# Fitting an antibody to a Paenibacillus helix-turn-helix protein

The target is a helix-turn-helix domain-containing protein from Paenibacillus, or possibly one domain of it: MPKRQKILLVEDLPDVCSPQICADFLGVSRNRIYELCQLSPEVNGIPSYTIGGSRKIDKSDLLLWKEAQRRFALQKFELAR

The starting binder is an antibody Fv: VH: EVQLVQSGAEVKKPGESLKISCKGSGYKFARLFIGWVRQMPGKGLEWMGFILVINSNTNYAPSFQGQVTISADKSISTAYLQWSSLKASDTAMYYCAREDLEENNVAIDSWGQGTLVTVSS VL: DIQMTQSPSSLSASVGDRVTITCRASQSVSNYLAWYQQKPGKAPKLLIYAANKLQSGVPSRFSGSGSGTDFTLTISSLQPEDFATYYCQQSYSEPLTFGQGTKVEIK

Co-folded model of the target and the binder:
Amino acid sequence: MPKRQKILLVEDLPDVCSPQICADFLGVSRNRIYELCQLSPEVNGIPSYTIGGSRKIDKSDLLLWKEAQRRFALQKFELAR
Amino acid sequence: EVQLVQSGAEVKKPGESLKISCKGSGYKFARLFIGWVRQMPGKGLEWMGFILVINSNTNYAPSFQGQVTISADKSISTAYLQWSSLKASDTAMYYCAREDLEENNVAIDSWGQGTLVTVSS
Amino acid sequence: DIQMTQSPSSLSASVGDRVTITCRASQSVSNYLAWYQQKPGKAPKLLIYAANKLQSGVPSRFSGSGSGTDFTLTISSLQPEDFATYYCQQSYSEPLTFGQGTKVEIK
Repeated sequence: MPKRQKILLVEDLPDVCSPQICADFLGVSRNRIYELCQLSPEVNGIPSYTIGGSRKIDKSDLLLWKEAQRRFALQKFELAR
Repeated sequence: EVQLVQSGAEVKKPGESLKISCKGSGYKFARLFIGWVRQMPGKGLEWMGFILVINSNTNYAPSFQGQVTISADKSISTAYLQWSSLKASDTAMYYCAREDLEENNVAIDSWGQGTLVTVSS
Repeated sequence: DIQMTQSPSSLSASVGDRVTITCRASQSVSNYLAWYQQKPGKAPKLLIYAANKLQSGVPSRFSGSGSGTDFTLTISSLQPEDFATYYCQQSYSEPLTFGQGTKVEIK
């Protein structure tokens, strides 16, 4: 049974996303989103912050991160691991 | 909304080094892709490469790889284009460019005013 | 690399004319296509992004169409301020590449 409706389109993203929304949109696990949020943006992390103990990711930072993956070759990102 | 202001014109001799700058206005400069575009006298536009300011990752067009260095200092909202040894063929106008990714696919929605670099003996 | 070929290289037109400039990519770039206007001594200005979306502040006489490999910039009624050089650019893959430009001159 479907549990919730996933947001898969850019225009449907809220201005402030939860880790689960980011995971659904990128097609990765929620745990992977938390890992990316723990990394510094300088080493390919996603900028994030907390409000009342809840982690938030701005839509603009999510889209920046996604576009950066597209623009940089896998070989370049592997060198940054 | 981002304004890009470039450093002034340069007159140089072959073999000299040069670093030109592109200063952005606005507090979100670190979140930008900043590109560089060359225009040789009377010629078209050539994309040279870009930097993602927040992590300093760069990518270069093949013809510019190893020929220039693109860098940034996010603490002063500034991107740079640098040559270690100029050639006469480097004479051109150089534009910095904001490569927008917020609403749409990548396009240059803001351009600096350009920096004219003249390299002659 | 994806090569972008503009046609024509130059054209002469009168105020009020409908002007059409084409841009062909050597392989599909989907809708990752932008159009720029450049006047002598000035930085380029974005007109159209995502193949057919008008940039804020750009007059509605400018329009873009196409997808994949074939794209068109249209000026429905040429104005005096539209005499300039126009460039397409693909952003589908690195390196980003521009067309060679189309100069629109007064007849």

The site centers on a helical stretch of the target, where hydrophobic Leu64 and Ala68 sit among charged Asp61, Glu67, Arg70 and Arg71. Target loops add Pro41, Glu42 and Phe72. Numbering is sequential along each chain.

All structures and binding effects here are computed rather than measured, and could be mistaken. Each design is built from the best so far, the incumbent, and compared with it.

## 1. Heavy-chain T58S

What is the expected effect of heavy-chain T58S? Binding is probably unchanged. In CDR-H2, threonine only grazes target Phe72, while serine makes a backbone hydrogen bond with target Gln75. That bond brings no evident benefit, and the starting design stays.

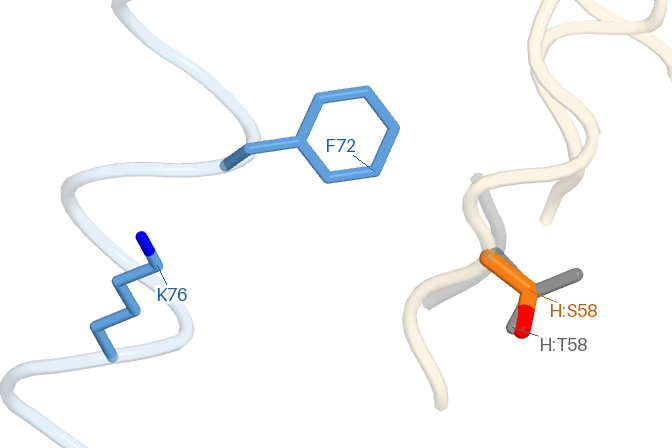
Heavy-chain T58S near target Phe72 and Lys76, with the old side chain gray, the new one orange and target residues blue. Each close-up shows one of several predicted models, with close polar atoms joined by dashes; some don't hold up in repeat predictions, and the text doesn't count them.

## 2. Heavy-chain F33D, L101Y and E102V

Do heavy-chain F33D, L101Y and E102V leave affinity intact? No, predicted affinity drops sharply. In the incumbent, the CDR-H1 phenylalanine lies against target Leu64, Glu67, Ala68 and Arg71. In CDR-H3, the leucine meets target Leu63, Leu64 and Glu67, while the glutamate has no steady partner. The variant cannot be placed reliably. Burying aspartate near target Glu67 may be costly, though no mutation is isolated.

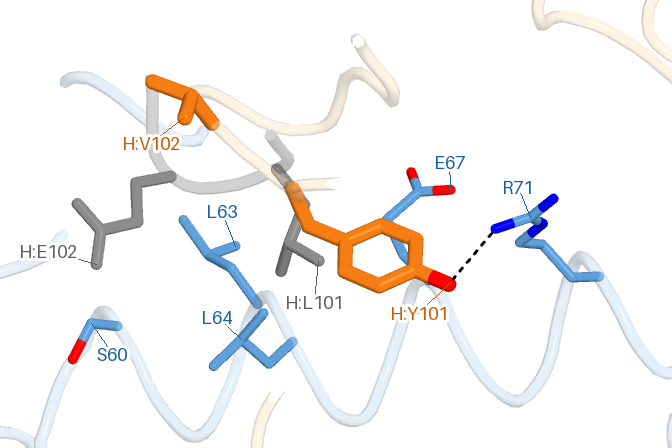
Heavy-chain L101Y and E102V with target Leu63, Leu64 and Glu67.

## 3. Heavy-chain N55M and light-chain Y92N

Do heavy-chain N55M and light-chain Y92N damage the interface? No, they likely benefit binding. The CDR-H2 asparagine rests on target Glu42, whereas methionine reaches target Pro41, Trp65 and Ala68, a patch that plausibly suits a flexible, nonpolar side chain.

The CDR-L3 mutation gives up a backbone hydrogen bond with target Arg70, while heavy-chain Asn59 gains a bond to the backbone of target Arg71. Either mutation could be responsible, and both enter the new incumbent.

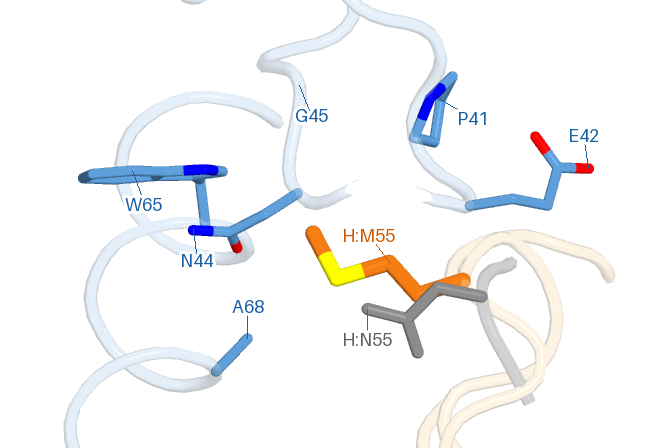
Heavy-chain N55M with target Pro41, Glu42, Trp65 and Ala68.

## 4. Heavy-chain L101E and light-chain E94G

Does the design with heavy-chain L101E and light-chain E94G bind more tightly than the incumbent? No, it is predicted to bind far less tightly. The leucine touches target Glu67, which a glutamate could repel, and glycine removes the light-chain side chain that forms a salt bridge with target Arg71. Without a dependable pose, both explanations remain guesses.

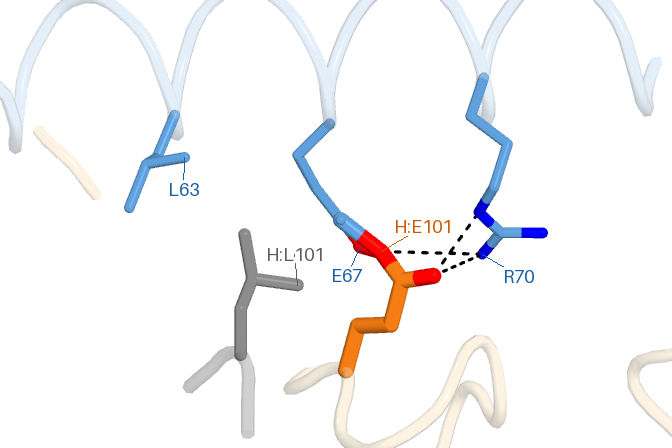
Heavy-chain L101E with target Leu63, Glu67 and Arg70.

## 5. Heavy-chain F33I

What should we expect from heavy-chain F33I? Probably much weaker binding. Isoleucine keeps the contact with target Leu64 but loses the ring's reach to Glu67, Ala68 and Arg71. Heavy-chain Asn59 also loses its hydrogen bond to target Arg71. This incumbent appears to rely on the ring to cover the helix.

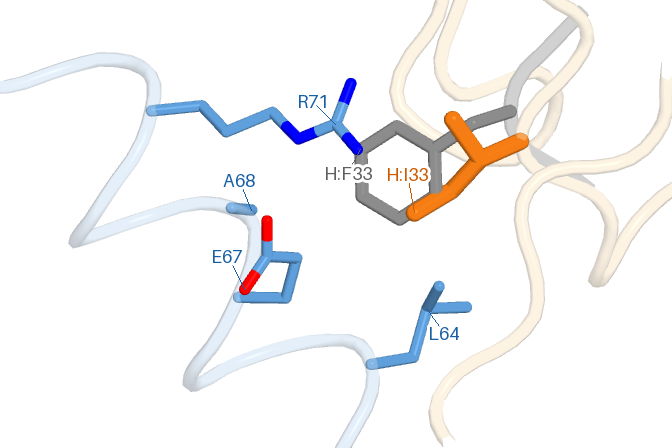
Heavy-chain F33I with target Leu64, Glu67, Ala68 and Arg71.

## 6. Heavy-chain F50Q and L52Y

Does affinity survive heavy-chain F50Q and L52Y? No, it is predicted to drop. In CDR-H2, glutamine trades aromatic packing against target Arg71 and Phe72 for a hydrogen bond to that arginine. Tyrosine keeps leucine's contact with target Phe72 but meets Ala68 instead of Leu64. Heavy-chain Arg31 and Phe33 also leave target Leu64, and new polar contacts from heavy-chain Lys28 apparently cannot compensate.

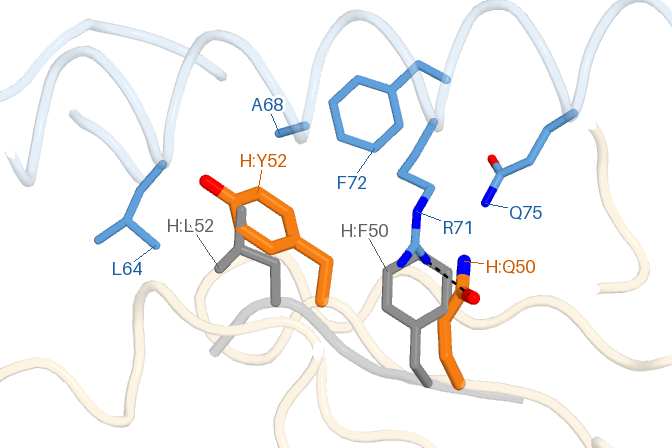
Heavy-chain F50Q and L52Y with target Leu64, Ala68, Arg71 and Phe72.

## 7. Heavy-chain F33Y, F50R and N104G

Do heavy-chain F33Y, F50R and N104G harm the interface? Yes, binding likely suffers badly. Both phenylalanines press against target Arg71, while the CDR-H3 asparagine merely brushes target Lys66 and Glu67. The new arginine could repel target Arg71, but no trustworthy pose emerges and the mutations cannot be separated.

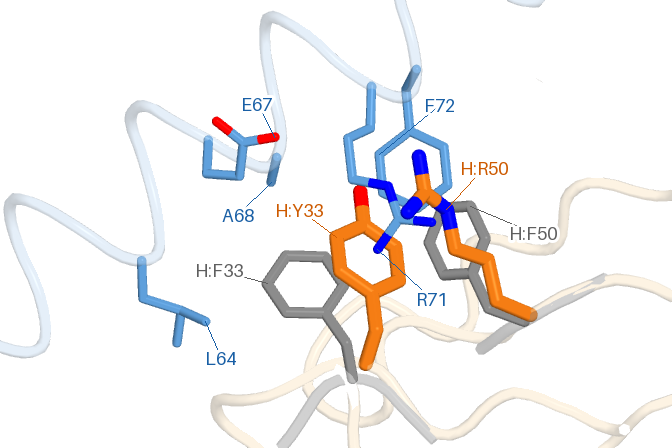
Heavy-chain F33Y and F50R laid onto the incumbent's pose, with target Leu64, Arg71 and Phe72.

## 8. Heavy-chain I54F

Does heavy-chain I54F tighten binding? No, modelled binding is far weaker. This CDR-H2 isoleucine sits against target Pro41, and with phenylalanine the complex has no convincing arrangement. Both side chains are hydrophobic, so size or shape probably matters here.

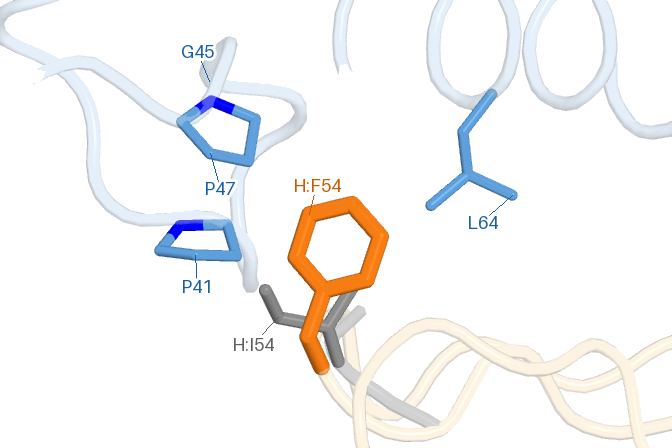
Heavy-chain I54F with target Pro41, Pro47 and Leu64.

## 9. Heavy-chain N57R, light-chain S91T and L96F

What is the expected outcome of heavy-chain N57R with light-chain S91T and L96F? Probably improved binding. Arginine keeps the CDR-H2 asparagine's contact with target Phe72. The CDR-L3 positions, which had no steady partners in the incumbent, now engage: threonine makes a backbone hydrogen bond with target Arg70, and phenylalanine lies against target Arg71.

Aromatic rings pair well with arginine's flat, charged end, which may help, though the credit belongs to the group. All three mutations carry forward.

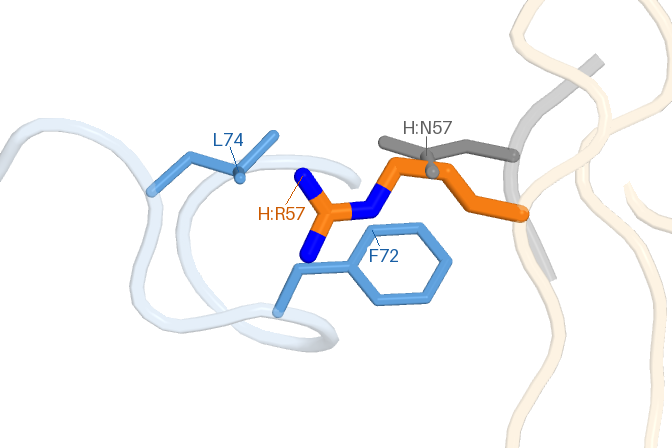
Heavy-chain N57R with target Phe72 and Leu74.

## 10. Heavy-chain F50Y

Does heavy-chain F50Y leave affinity intact? Yes, predicted affinity is about the same. Tyrosine loses contact with target Phe72 but stays against target Arg71, suggesting that either ring can serve there. The incumbent keeps phenylalanine.

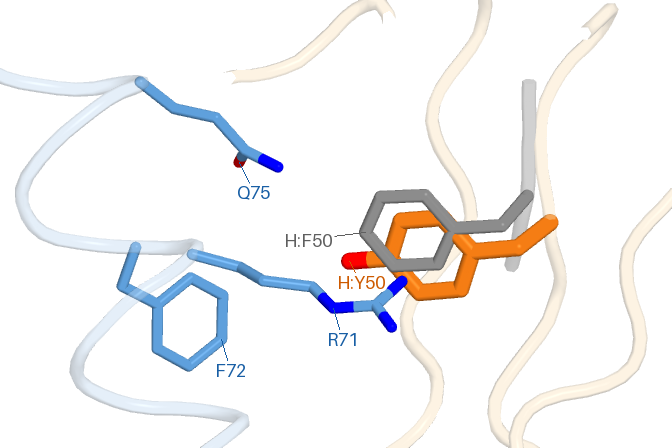
Heavy-chain F50Y with target Arg71, Phe72 and Gln75.

## 11. Heavy-chain F33G and L101G

Do heavy-chain F33G and L101G damage the interface? Yes, binding likely suffers greatly. Both original side chains cover target Leu64 and Glu67. Glycine removes that surface and may loosen the loops, although the variant's placement is too uncertain to show this.

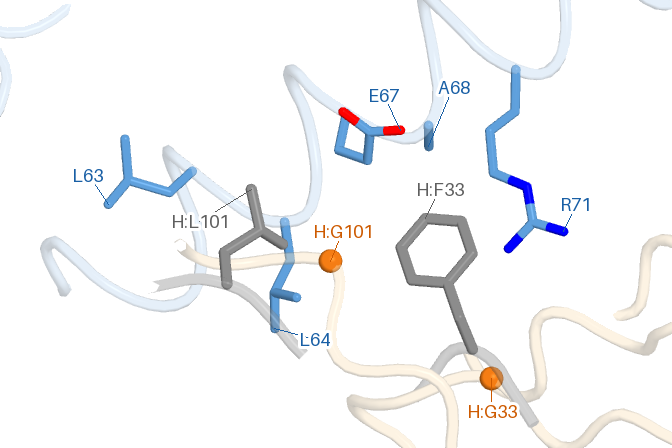
Heavy-chain F33G and L101G with target Leu63, Leu64, Glu67 and Arg71.

## 12. Heavy-chain L52F and M55L

Does the design with heavy-chain L52F and M55L bind more tightly than the incumbent? No, it is expected to bind less tightly. Phenylalanine keeps target Phe72 and adds Ala68, while the new leucine touches target Glu42 and Asn44, just as methionine does in this incumbent. These contacts do not explain the decline.

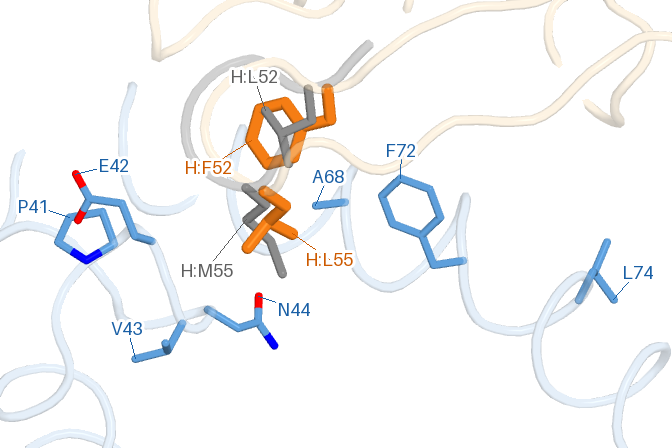
Heavy-chain L52F and M55L with target Glu42, Asn44, Ala68 and Phe72.

## 13. Heavy-chain R57Y

What is heavy-chain R57Y expected to do? Probably leave binding unchanged. Tyrosine retains the contact with target Phe72 and adds Arg71, while neighboring binder residues shift their contacts toward target Leu64. Positive charge seems dispensable at this position, but the incumbent stays.

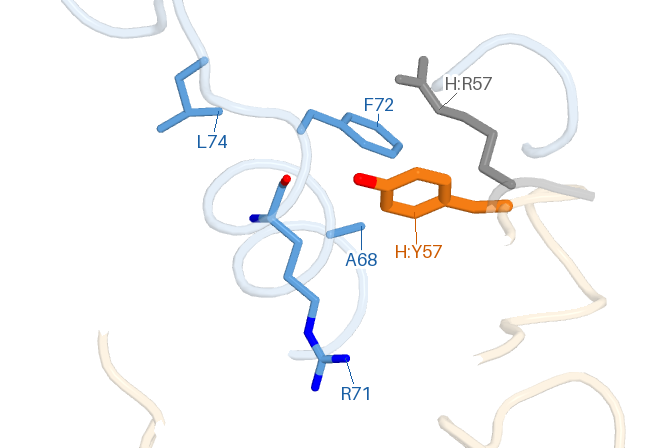
Heavy-chain R57Y with target Ala68, Arg71 and Phe72.

## 14. Heavy-chain R31K, F33H and R57Y

Is affinity preserved with heavy-chain R31K, F33H and R57Y? No, predicted affinity falls steeply. In the incumbent, heavy-chain Arg31 touches target Pro47 and forms a salt bridge with Asp61, while heavy-chain Phe33 covers the helix. The variant has no reliable pose. Since R57Y alone is tolerated, suspicion falls on the shorter lysine, the more polar histidine or the combination.

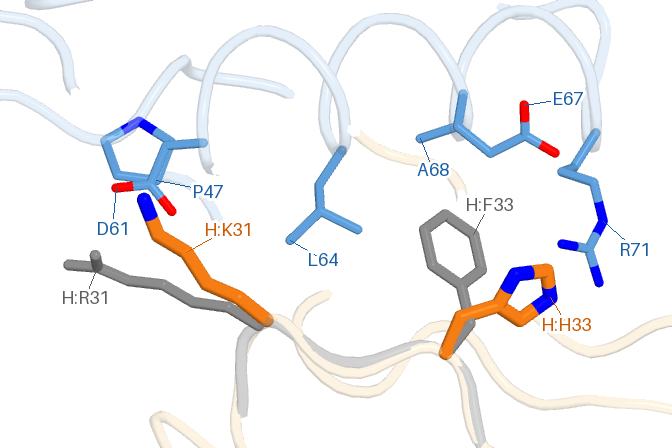
Heavy-chain R31K and F33H laid onto the incumbent's pose, with target Pro47, Asp61, Leu64 and Arg71.

## 15. Heavy-chain I54R

Does heavy-chain I54R hurt the interface? Yes, binding likely suffers severely. Arginine abandons target Pro41 and Glu42 for Pro47 and a salt bridge with Asp61, and heavy-chain Met55 loses target Glu42 and Asn44. New charge pairing apparently cannot replace a compact side chain's fit against this loop.

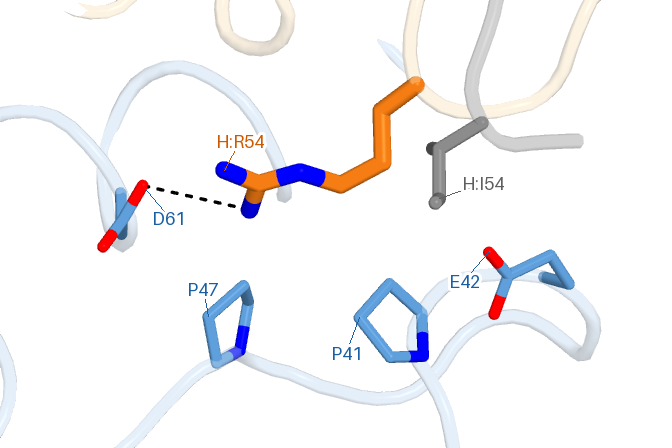
Heavy-chain I54R with target Pro41, Glu42, Pro47 and Asp61.

## 16. Heavy-chain M55H, N104W and V106W

Do heavy-chain M55H, N104W and V106W give tighter binding? No, computed binding is much weaker. In the incumbent, the methionine meets target Glu42 and Asn44, the asparagine target Val10, and the valine target Glu67. Two tryptophans might crowd CDR-H3, but with no credible pose the cause stays open.

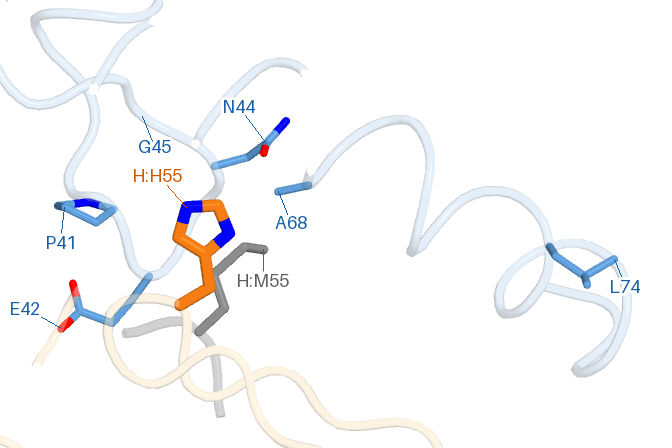
Heavy-chain M55H with target Pro41, Glu42 and Asn44.

## 17. Heavy-chain M55F

What is the expected effect of heavy-chain M55F? Probably little change in binding. Where methionine touches target Glu42 and Asn44, phenylalanine reaches Pro41, Pro47, Leu64 and Trp65, and its backbone hydrogen-bonds to that of target Glu42. However, the pose shifts and heavy-chain Phe33 loses target Leu64, so gains and losses may cancel. Methionine stays.

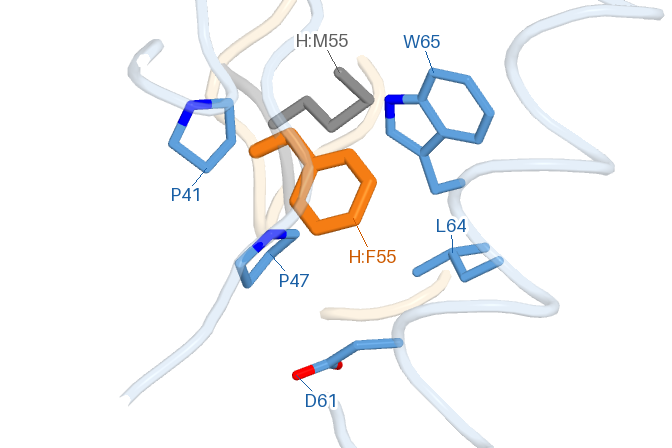
Heavy-chain M55F, with the old binder laid onto the new pose, near target Pro41, Pro47, Leu64 and Trp65.

## 18. Heavy-chain F33I

Does heavy-chain F33I leave this incumbent's affinity intact? Predicted affinity actually increases, and the mutation is kept. Isoleucine again holds only target Leu64, giving up Glu67, Ala68 and Arg71. This time heavy-chain Arg31 and Leu52 join it on target Leu64, and the binder's leucine also reaches target Ala68.

Only heavy-chain N57R and light-chain S91T and L96F distinguish this design from design 5. Perhaps light-chain Phe96 now covers target Arg71, making the heavy-chain ring dispensable and letting its neighbors settle around a smaller side chain.

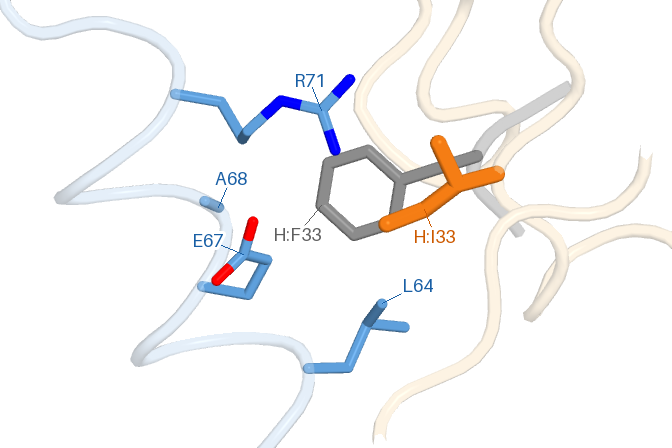
Heavy-chain F33I with target Leu64, Glu67, Ala68 and Arg71.

## What this target wants

Design 18 is the best overall, with predicted binding far better than the start. It carries heavy-chain F33I, N55M and N57R and light-chain S91T, Y92N and L96F: VH: EVQLVQSGAEVKKPGESLKISCKGSGYKFARLIIGWVRQMPGKGLEWMGFILVIMSRTNYAPSFQGQVTISADKSISTAYLQWSSLKASDTAMYYCAREDLEENNVAIDSWGQGTLVTVSS VL: DIQMTQSPSSLSASVGDRVTITCRASQSVSNYLAWYQQKPGKAPKLLIYAANKLQSGVPSRFSGSGSGTDFTLTISSLQPEDFATYYCQQTNSEPFTFGQGTKVEIK

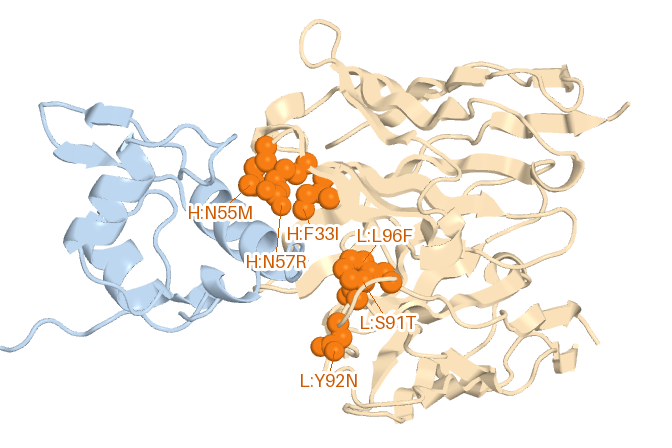
The final complex, with the target pale blue, the binder pale orange and side chains that differ from the start as orange spheres.

The predictions favor hydrophobic cover around target Leu64, supplied by heavy-chain Ile33, Leu52 and Leu101. Around target Arg71, they favor both rings and acids: heavy-chain Phe50 (or tyrosine) and light-chain Phe96 for packing, with heavy-chain Glu99 and light-chain Glu94 for salt bridges. Heavy-chain Arg31 and Lys74 pair with target Asp61 and Glu42 respectively, and light-chain Thr91 and Asn92 make backbone hydrogen bonds with target Arg70.

Against the target's loops, the preferred heavy-chain residues are isoleucine at 54, methionine or phenylalanine at 55, and arginine or tyrosine at 57.

The predictions argue against phenylalanine or arginine at heavy-chain 54. Less certainly, because those mutations come in groups, they also disfavor acids or glycine at heavy-chain 33 and 101, rings at 52 and added bulk in CDR-H3. At heavy-chain 33, the choice depends on the neighbors: phenylalanine is favored before the mutations of design 9, and isoleucine once they are in place.